# Mutating a helical minibinder against a bacterial DUF4351 domain-containing protein

Target sequence: MKTDALFYELFKIDPKSLFELVGLKAEGDYAFESITAKTTEKRFDGFFRRTDAAGPNIFLEVQGWQDPKIYWRTFREICTWYEQSDSTEPFTAVILFTDRKYDPENRSLSCVRPNRMIRAYLGECLKKTGDRPGALTVLKPFALSDKNELQGAVRKWKTDIFSLNLPEYQTKNLAELLVYAVLQRFPELSRKEIEAMLELTPLDKTVAGQELIQIGMRQGIEQGIKQGIEQGIEQGIEQGIKQGIKQGINKGELIGEIRMAQRILKRTVSSRQELAEKPVEELKEIFHQLEAKLDGLS

Starting binder, a 78-residue minibinder: SSRFAGAPTDEEAIAEILRALARAFDYYDENGGDDDDPELQEAMDYVLDFFLDGIEDDDDMAELMDYADKLVDFLDRR

Here is the predicted structure of the unmutated complex.
């Protein structure tokens, strides 16, 4: 989903907006950083490090579609980052679901530790934030239920953004994020229509506009590939591991994933030799069934 | 005494334990998982349960450190 690029750019501009959005009381000043879990080569949707004193590292994942393994995947990515870093700080994870239906219905194991993993739901967060002017104004399109209210709402949102007394380049960046959010919420609208409603200079000619286009294109390609692989696994086993082949994925990695899922489900862990004797296609089916049960628990 | 008990706080010990878990994940990826050692399985299960099942007993930190030590001992021998 291209929506995660919006949150990334928003929190890069204004890290404290995360805390306001999700109601997280974190002491001190936090800086946004771009980090990647080396093993997966996946960039976190956000990483926030306290800069004025010691404090927890805050990891953000924005979940805009169905992923039954979101909790254990997020936890594994966090562990991987700790292996590659020298940080002595603990973690807090925020999983921001763009819709409550994307949170797997059964209990997530991580939901019993609210001080370590925080579940946030975009619509509920936006209702609690209210109408106060701020960087979060760029997210208001996701709270709008009626397209007929859009033109009046866009005028107010522009006024609120311009009232923040930010440097001109930051104000333009927030306006570009607002255009992007409106496009995501109402995909039938054109960029020109939205820019006309906002009375903006064409954004594709600004540095921020060019960066958002590049990020949106890159994120759209990456998300489309990721979603296609994950949907293939969820909808059937025929192509799941074939689509998950990211150069050099081998039978050994699949066996390791099976055994780790068995541990998480508190099952007897199959021996490596037993699994290695099975064809890859059988291992894919075993893993698919374990993933389904992880969804049922969480 | 535990290698994690030298950390100044429980929070810093937790960061070191997360690094140990990442090594365990790497080990499983490289070896297709390891079922040869019941102590490894027990240690992994306890450490994962601590972070994923919401064990809320404060005495669990000492036990967590003990199991994390067993995990690292196993990984260091491999």
């Amino acid at each position: 989903m291209k929506t995660d690029a919006l949150f990334y750019e928003l929190f890069k501009i204004d890290p404290k907006s995360l805390f306001e959005l999700v109601g997280l009381k974190a002491e001190g000043d936090y800086a946004f950083e771009s980090i990647t879990a080396k093993t997966t080569e996946k960039r976190f949707d956000g990483f926030f490090r306290r800069t004025d004193a010691a404090g927890p590292n805050i990891f953000l994942e924005v979940q805009g579609w169905q992923d039954p393994k979101i909790y254990w995947r997020t936890f594994r990515e966090i562990c991987t980052w700790y292996e590659q870093s020298d940080s002595t700080e603990p973690f807090t994870a925020v999983i921001l679901f763009t819709d409550r239906k994307y949170d797997p219905e059964n209990r997530s194991l991580s939901c019993v530790r609210p001080n370590r993993m925080i579940r946030a739901y975009l619509g509920e967060c936006l209702k609690k934030t209210g109408d106060r002017p701020g960087a979060l104004t760029v997210l208001k399109p996701f709270a709008l239920s009626d397209k007929n209210e859009l033109q009046g709402a866009v005028r107010k949102w522009k006024t609120d953004i311009f009232s923040l007394n930010l440097p001109e380049y930051q104000t333009k960046n927030l306006a570009e994020l607002l255009v992007y959010a409106v496009l995501q919420r109402f995909p039938e609208l054109s960029r020109k229509e939205i820019e006309a409603m906002l009375e903006l200079t064409p954004l594709d000619k600004t540095v921020a506009g060019q960066e958002l286009i590049q990020i949106g294109m890159r994120q759209g390609i990456e998300q489309g590939i990721k979603q296609g692989i994950e949907q293939g696994i969820e909808q059937g086993i025929e192509q799941g591991i074939k689509q998950g082949i990211k150069q050099g994925i081998n039978k050994g990695e699949l066996i390791g994933e099976i055994r780790m899922a068995q541990r998480i489900l508190k099952r007897t862990v199959s021996s490596r030799q037993e699994l290695a004797e099975k064809p890859v296609e059988e291992l894919k089916e075993i893993f698919h069934q374990l993933e389904a049960k992880l969804d049922g628990l969480s | 005494s535990s290698r994690f008990a030298g950390a100044p706080t429980d929070e810093e010990a937790i960061a070191e334990i997360l690094r140990a878990l990442a090594r365990a994940f790497d080990y499983y990826d490289e070896n297709g998982g390891d079922d040869d050692d019941p102590e490894l399985q027990e240690a992994m299960d306890y450490v994962l349960d601590f972070f994923l099942d919401g064990i809320e007993d404060d005495d669990d930190m000492a036990e967590l450190m003990d199991y994390a030590d067993k995990l690292v001992d196993f990984l260091d021998r491999r």

The site centred on a target helix carrying F75, R76, C79, Y82 and E83, flanked by F91 and loop residues including S85, S87 and R113. In the starting design, the binder's first helix lay against it, with further contacts from the second helix and the loop that followed. All structures and mutational effects came from computation, with no experimental measurement.

## The second helix

The binder mutation L40D ranked lower than the starting design. Leucine had made no steady target contact, and with aspartate the complex could not be placed reliably. Lost contacts did not explain this, although a short, charged side chain may have disturbed the binder's own helix or core.

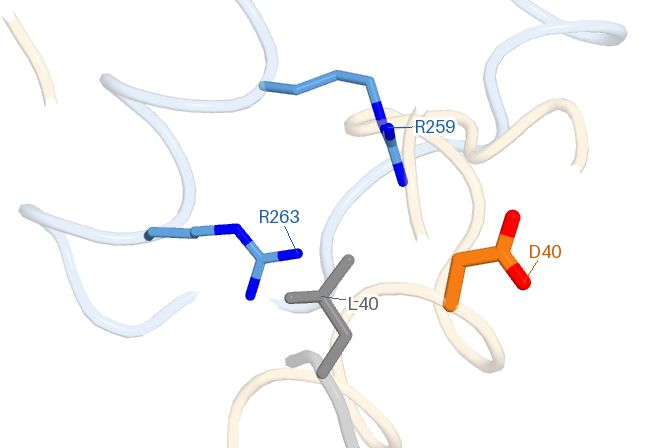
L40D overlaid on the earlier pose, with the old side chain gray, the new one orange and target residues R259 and R263 blue. These views use one predicted model apiece and draw its polar contacts as dashes; only those that persist from model to model count as bonds in the text.

D53Q ranked higher and became the running best. Aspartate had held no lasting contact, whereas the glutamine's backbone hydrogen-bonded to the backbone of target C111. Elsewhere, binder R19 stopped touching target E83. Since the new bond used no side-chain atoms, any benefit of glutamine was probably indirect.

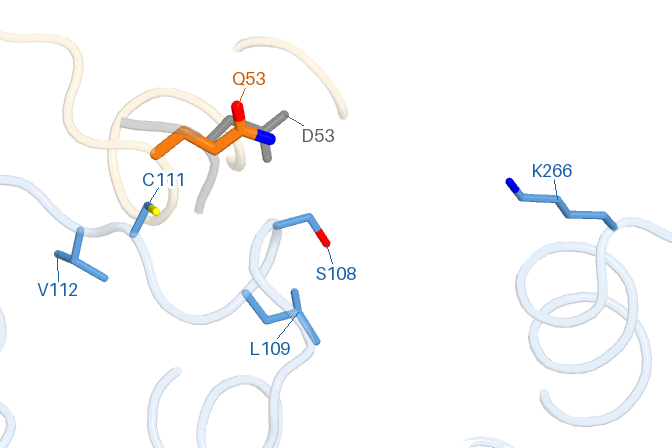
D53Q with target S108, L109, C111 and V112.

## The first helix and the central target helix

D29E ranked far below the running best. Aspartate had formed a salt bridge with target R76, and the glutamate variant had no dependable pose. The charge was unchanged, so the extra methylene may have spoiled the geometry of the pair.

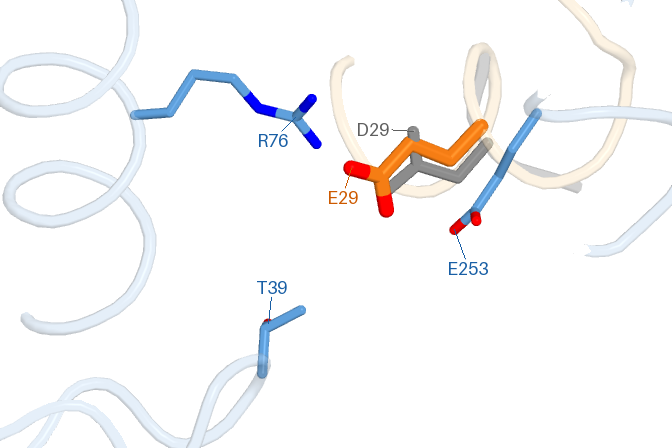
D29E superposed on the earlier pose, with target T39, R76 and E253.

F25N also ranked much lower. The phenylalanine had rested against target W72, R76 and C79, and without it the binder's placement became uncertain. A small, polar asparagine probably could not cover that ring, sulfur and aliphatic arginine stem.

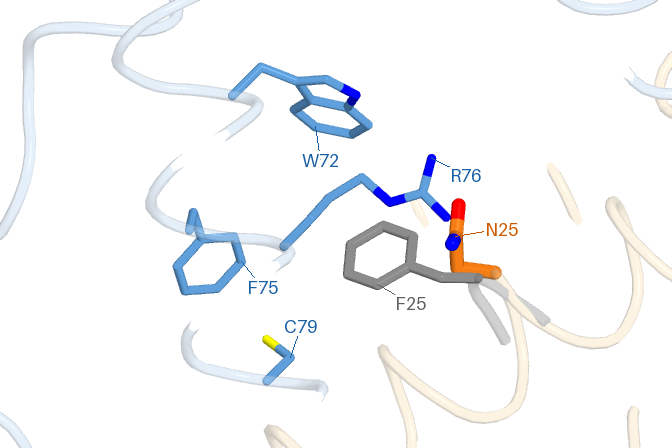
F25N on the earlier pose, with target W72, F75, R76 and C79.

With R19Y, the rank fell steeply. Arginine had lain against target Y82 while hydrogen-bonding to the backbone of Y82, S85 and S87. The tyrosine variant gave no trustworthy complex, plausibly because a lone hydroxyl could not replace a guanidinium group that donates hydrogen bonds in several directions.

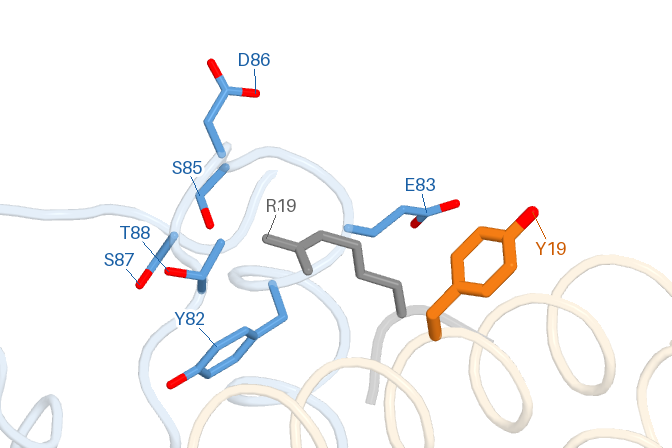
R19Y overlaid on the earlier pose, with target Y82, E83, S85 and S87.

## The end of the second helix and its loop

F51L ranked far lower than the running best. Phenylalanine had nestled against target F75 and F91, while the leucine variant could not be docked with confidence. Hydrophobicity alone seemed insufficient at this aromatic patch, which probably needed the ring's reach and flat face.

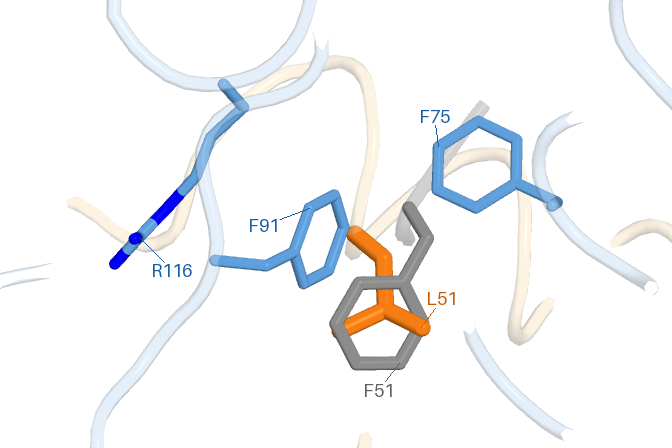
F51L with target F75, F91 and R116.

G54Y dropped a long way in rank. This loop glycine had shared a backbone hydrogen bond with target C111, and tyrosine left the pose unresolved. Glycine allows close approaches and unusual backbone angles, either of which a bulky ring may have prevented.

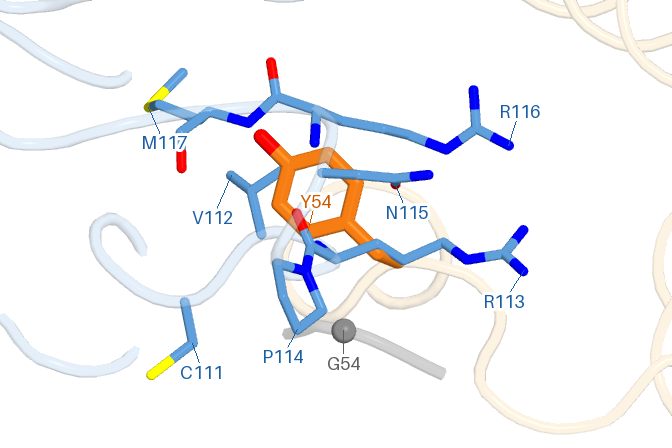
G54Y superposed on the earlier pose, with the target stretch from C111 to M117.

## The third helix and the surface around target W72 and R76

The binder mutation L71F ranked far higher and was carried forward alongside D53Q. Neither side chain at this third-helix position touched the target steadily, but the pose shifted. Binder E11 traded a salt bridge with target R116 for a hydrogen bond to N115, which binder I14 also reached. Binder R19 regained contact with target E83 but lost its bond to the S85 backbone, and binder A15 left target Y82. The larger ring may have adjusted how the binder's helices fitted together, though these exchanges did not clearly account for so large a gain.

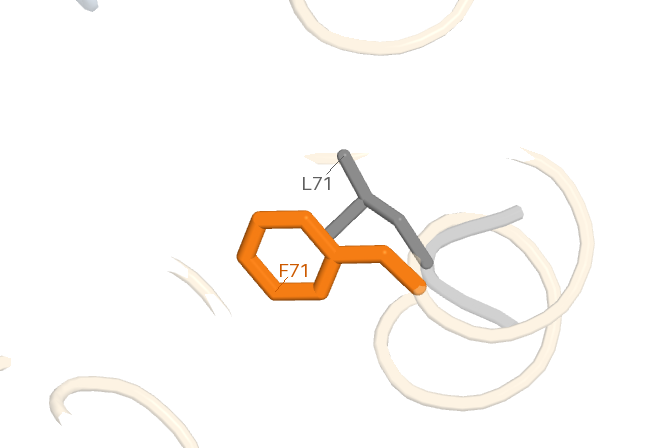
L71F with the old binder laid onto the new pose and no target residue near enough to show.

F25E ranked far beneath the new running best. In the shifted pose, phenylalanine had still leaned on target R76, and glutamate yielded no reliable complex despite offering the opposite charge to that arginine. Together with F25N, this suggested that the position needed nonpolar bulk.

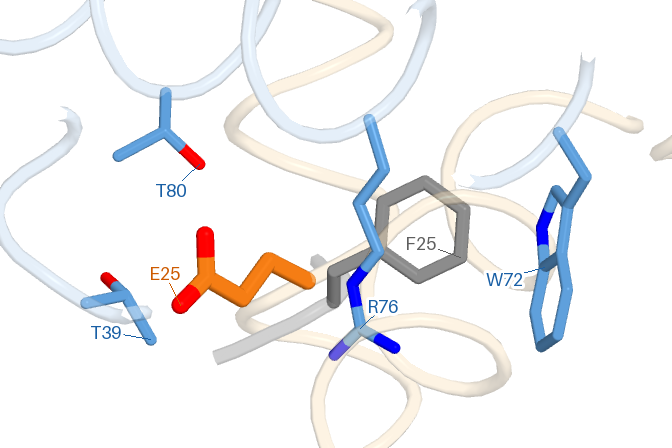
F25E on the earlier pose, with target W72, R76 and T80.

L40F moved the design higher and joined D53Q+L71F in the running best. By this stage leucine had come into contact with target W72, and phenylalanine kept that contact. Binder Q41 also reached W72, binder M44 met target R76, and binder A15 returned to target Y82. The E11 hydrogen bond to target N115, the L21 contact with target C79 and the D35 salt bridge with target R76 were lost. A broader ring probably suited the tryptophan better, and a preference for nonpolar bulk would also fit the lower rank of L40D.

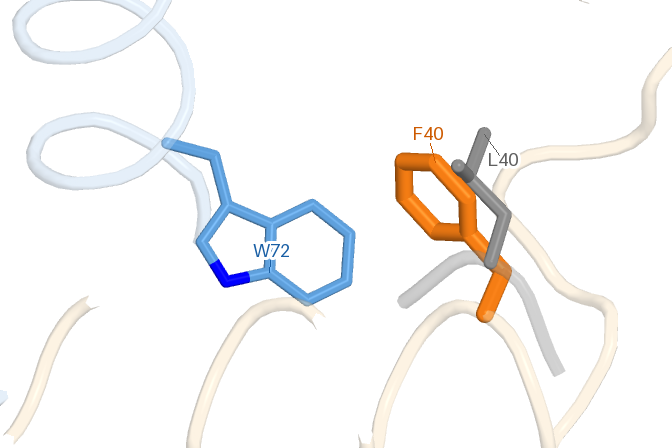
L40F with target W72.

The binder mutation D76L ranked about level with the running best and was not kept. Neither residue at this third-helix position had a steady target contact. Binder D45 gained one with target W72, without a clear effect on rank.

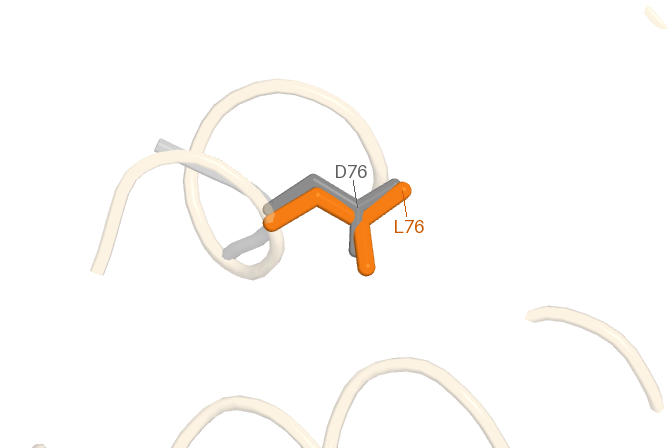
D76L, with no target residue close enough to appear.

## The charged edges

D36E left the rank essentially unchanged and was set aside. Both acids formed a salt bridge with target K69, and in the variant binder D35 paired with that lysine too. Unlike position 29, this loop position tolerated the longer side chain, perhaps because the loop and the lysine could both adjust.

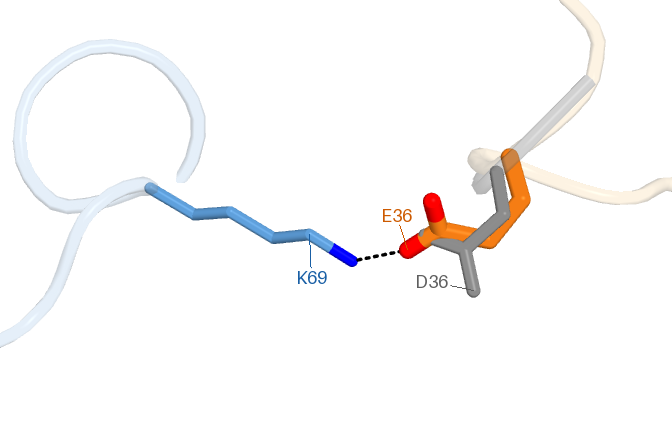
D36E with target K69.

Q53D, which restored the original residue, ranked neither clearly higher nor lower, so glutamine stayed. Glutamine had by then been touching target L109. Aspartate instead made a salt bridge with target R107 and a backbone hydrogen bond to R113, while binder D35 again paired with target K69. These alternatives may have been roughly equivalent, and glutamine's earlier advantage appeared to depend on the surrounding design.

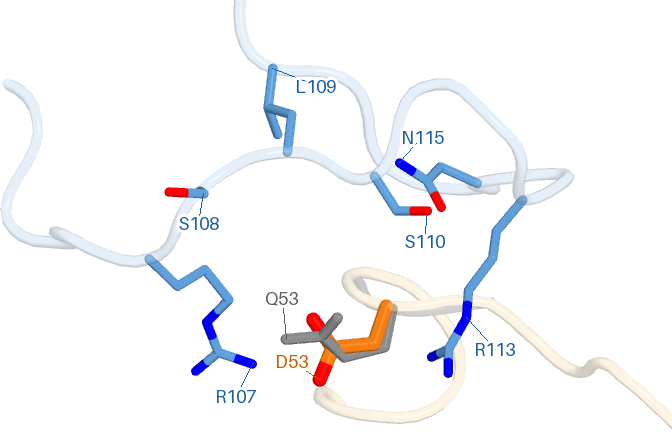
Q53D with target R107, L109 and R113.

## The hydrophobic centre

L18W ranked far lower and was discarded. Leucine had sat among target F75, C79, Y82 and F91, and the tryptophan variant found no convincing pose. The indole was probably too large for a pocket that leucine already filled.

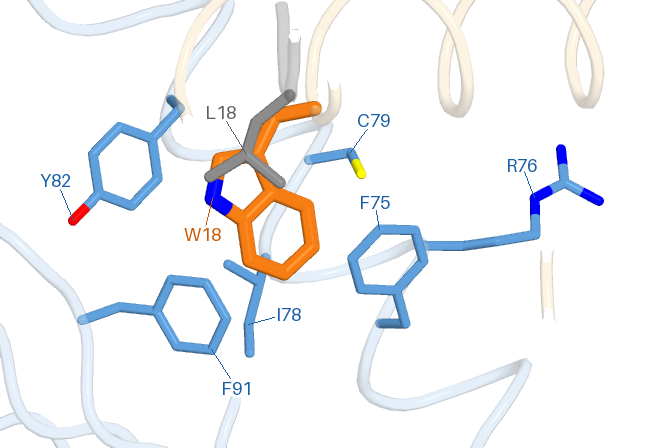
L18W overlaid on the earlier pose, with target F75, I78, C79, Y82 and F91.

## What the target wanted from a binder

The best design overall was L40F+D53Q+L71F, which ranked far higher than the start and had a confidently predicted interface.

Final binder: SSRFAGAPTDEEAIAEILRALARAFDYYDENGGDDDDPEFQEAMDYVLDFFLQGIEDDDDMAELMDYADKFVDFLDRR

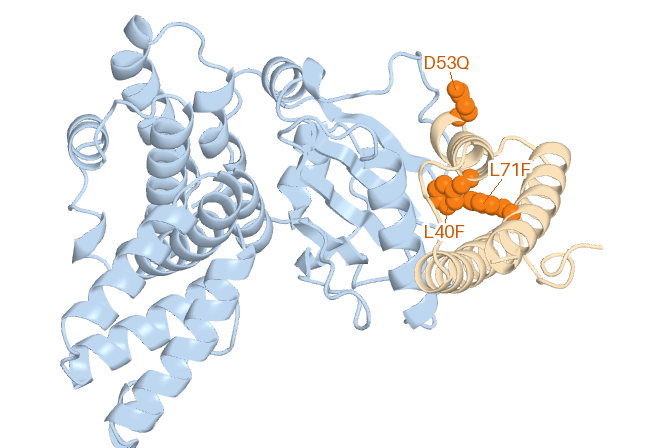
The final complex, with the target pale blue, the binder pale orange and the side chains changed from the start as orange spheres.

The predictions favored a closely fitted hydrophobic centre: binder L18 in the pocket formed by target F75, C79, Y82 and F91, with binder F51 against F75 and F91. Phenylalanine was also preferred at binder position 25, beside target R76, and at 40, against target W72. Binder M44 and L48 extended this nonpolar surface but were never varied. Away from the interface, phenylalanine at binder position 71 gave the largest gain, apparently indirectly.

Around that centre, the predictions favored binder R19 for hydrogen bonds to the target backbone, the short acid D29 opposite target R76, and glycine at binder position 54. The edges were more permissive, accepting either acid at binder position 36 and, in the final design, glutamine or aspartate at 53. The binder changes to avoid were polar residues at 25, aspartate at 40, a longer acid at 29, leucine in place of the ring at 51, and bulky aromatics at 18, 19 or 54.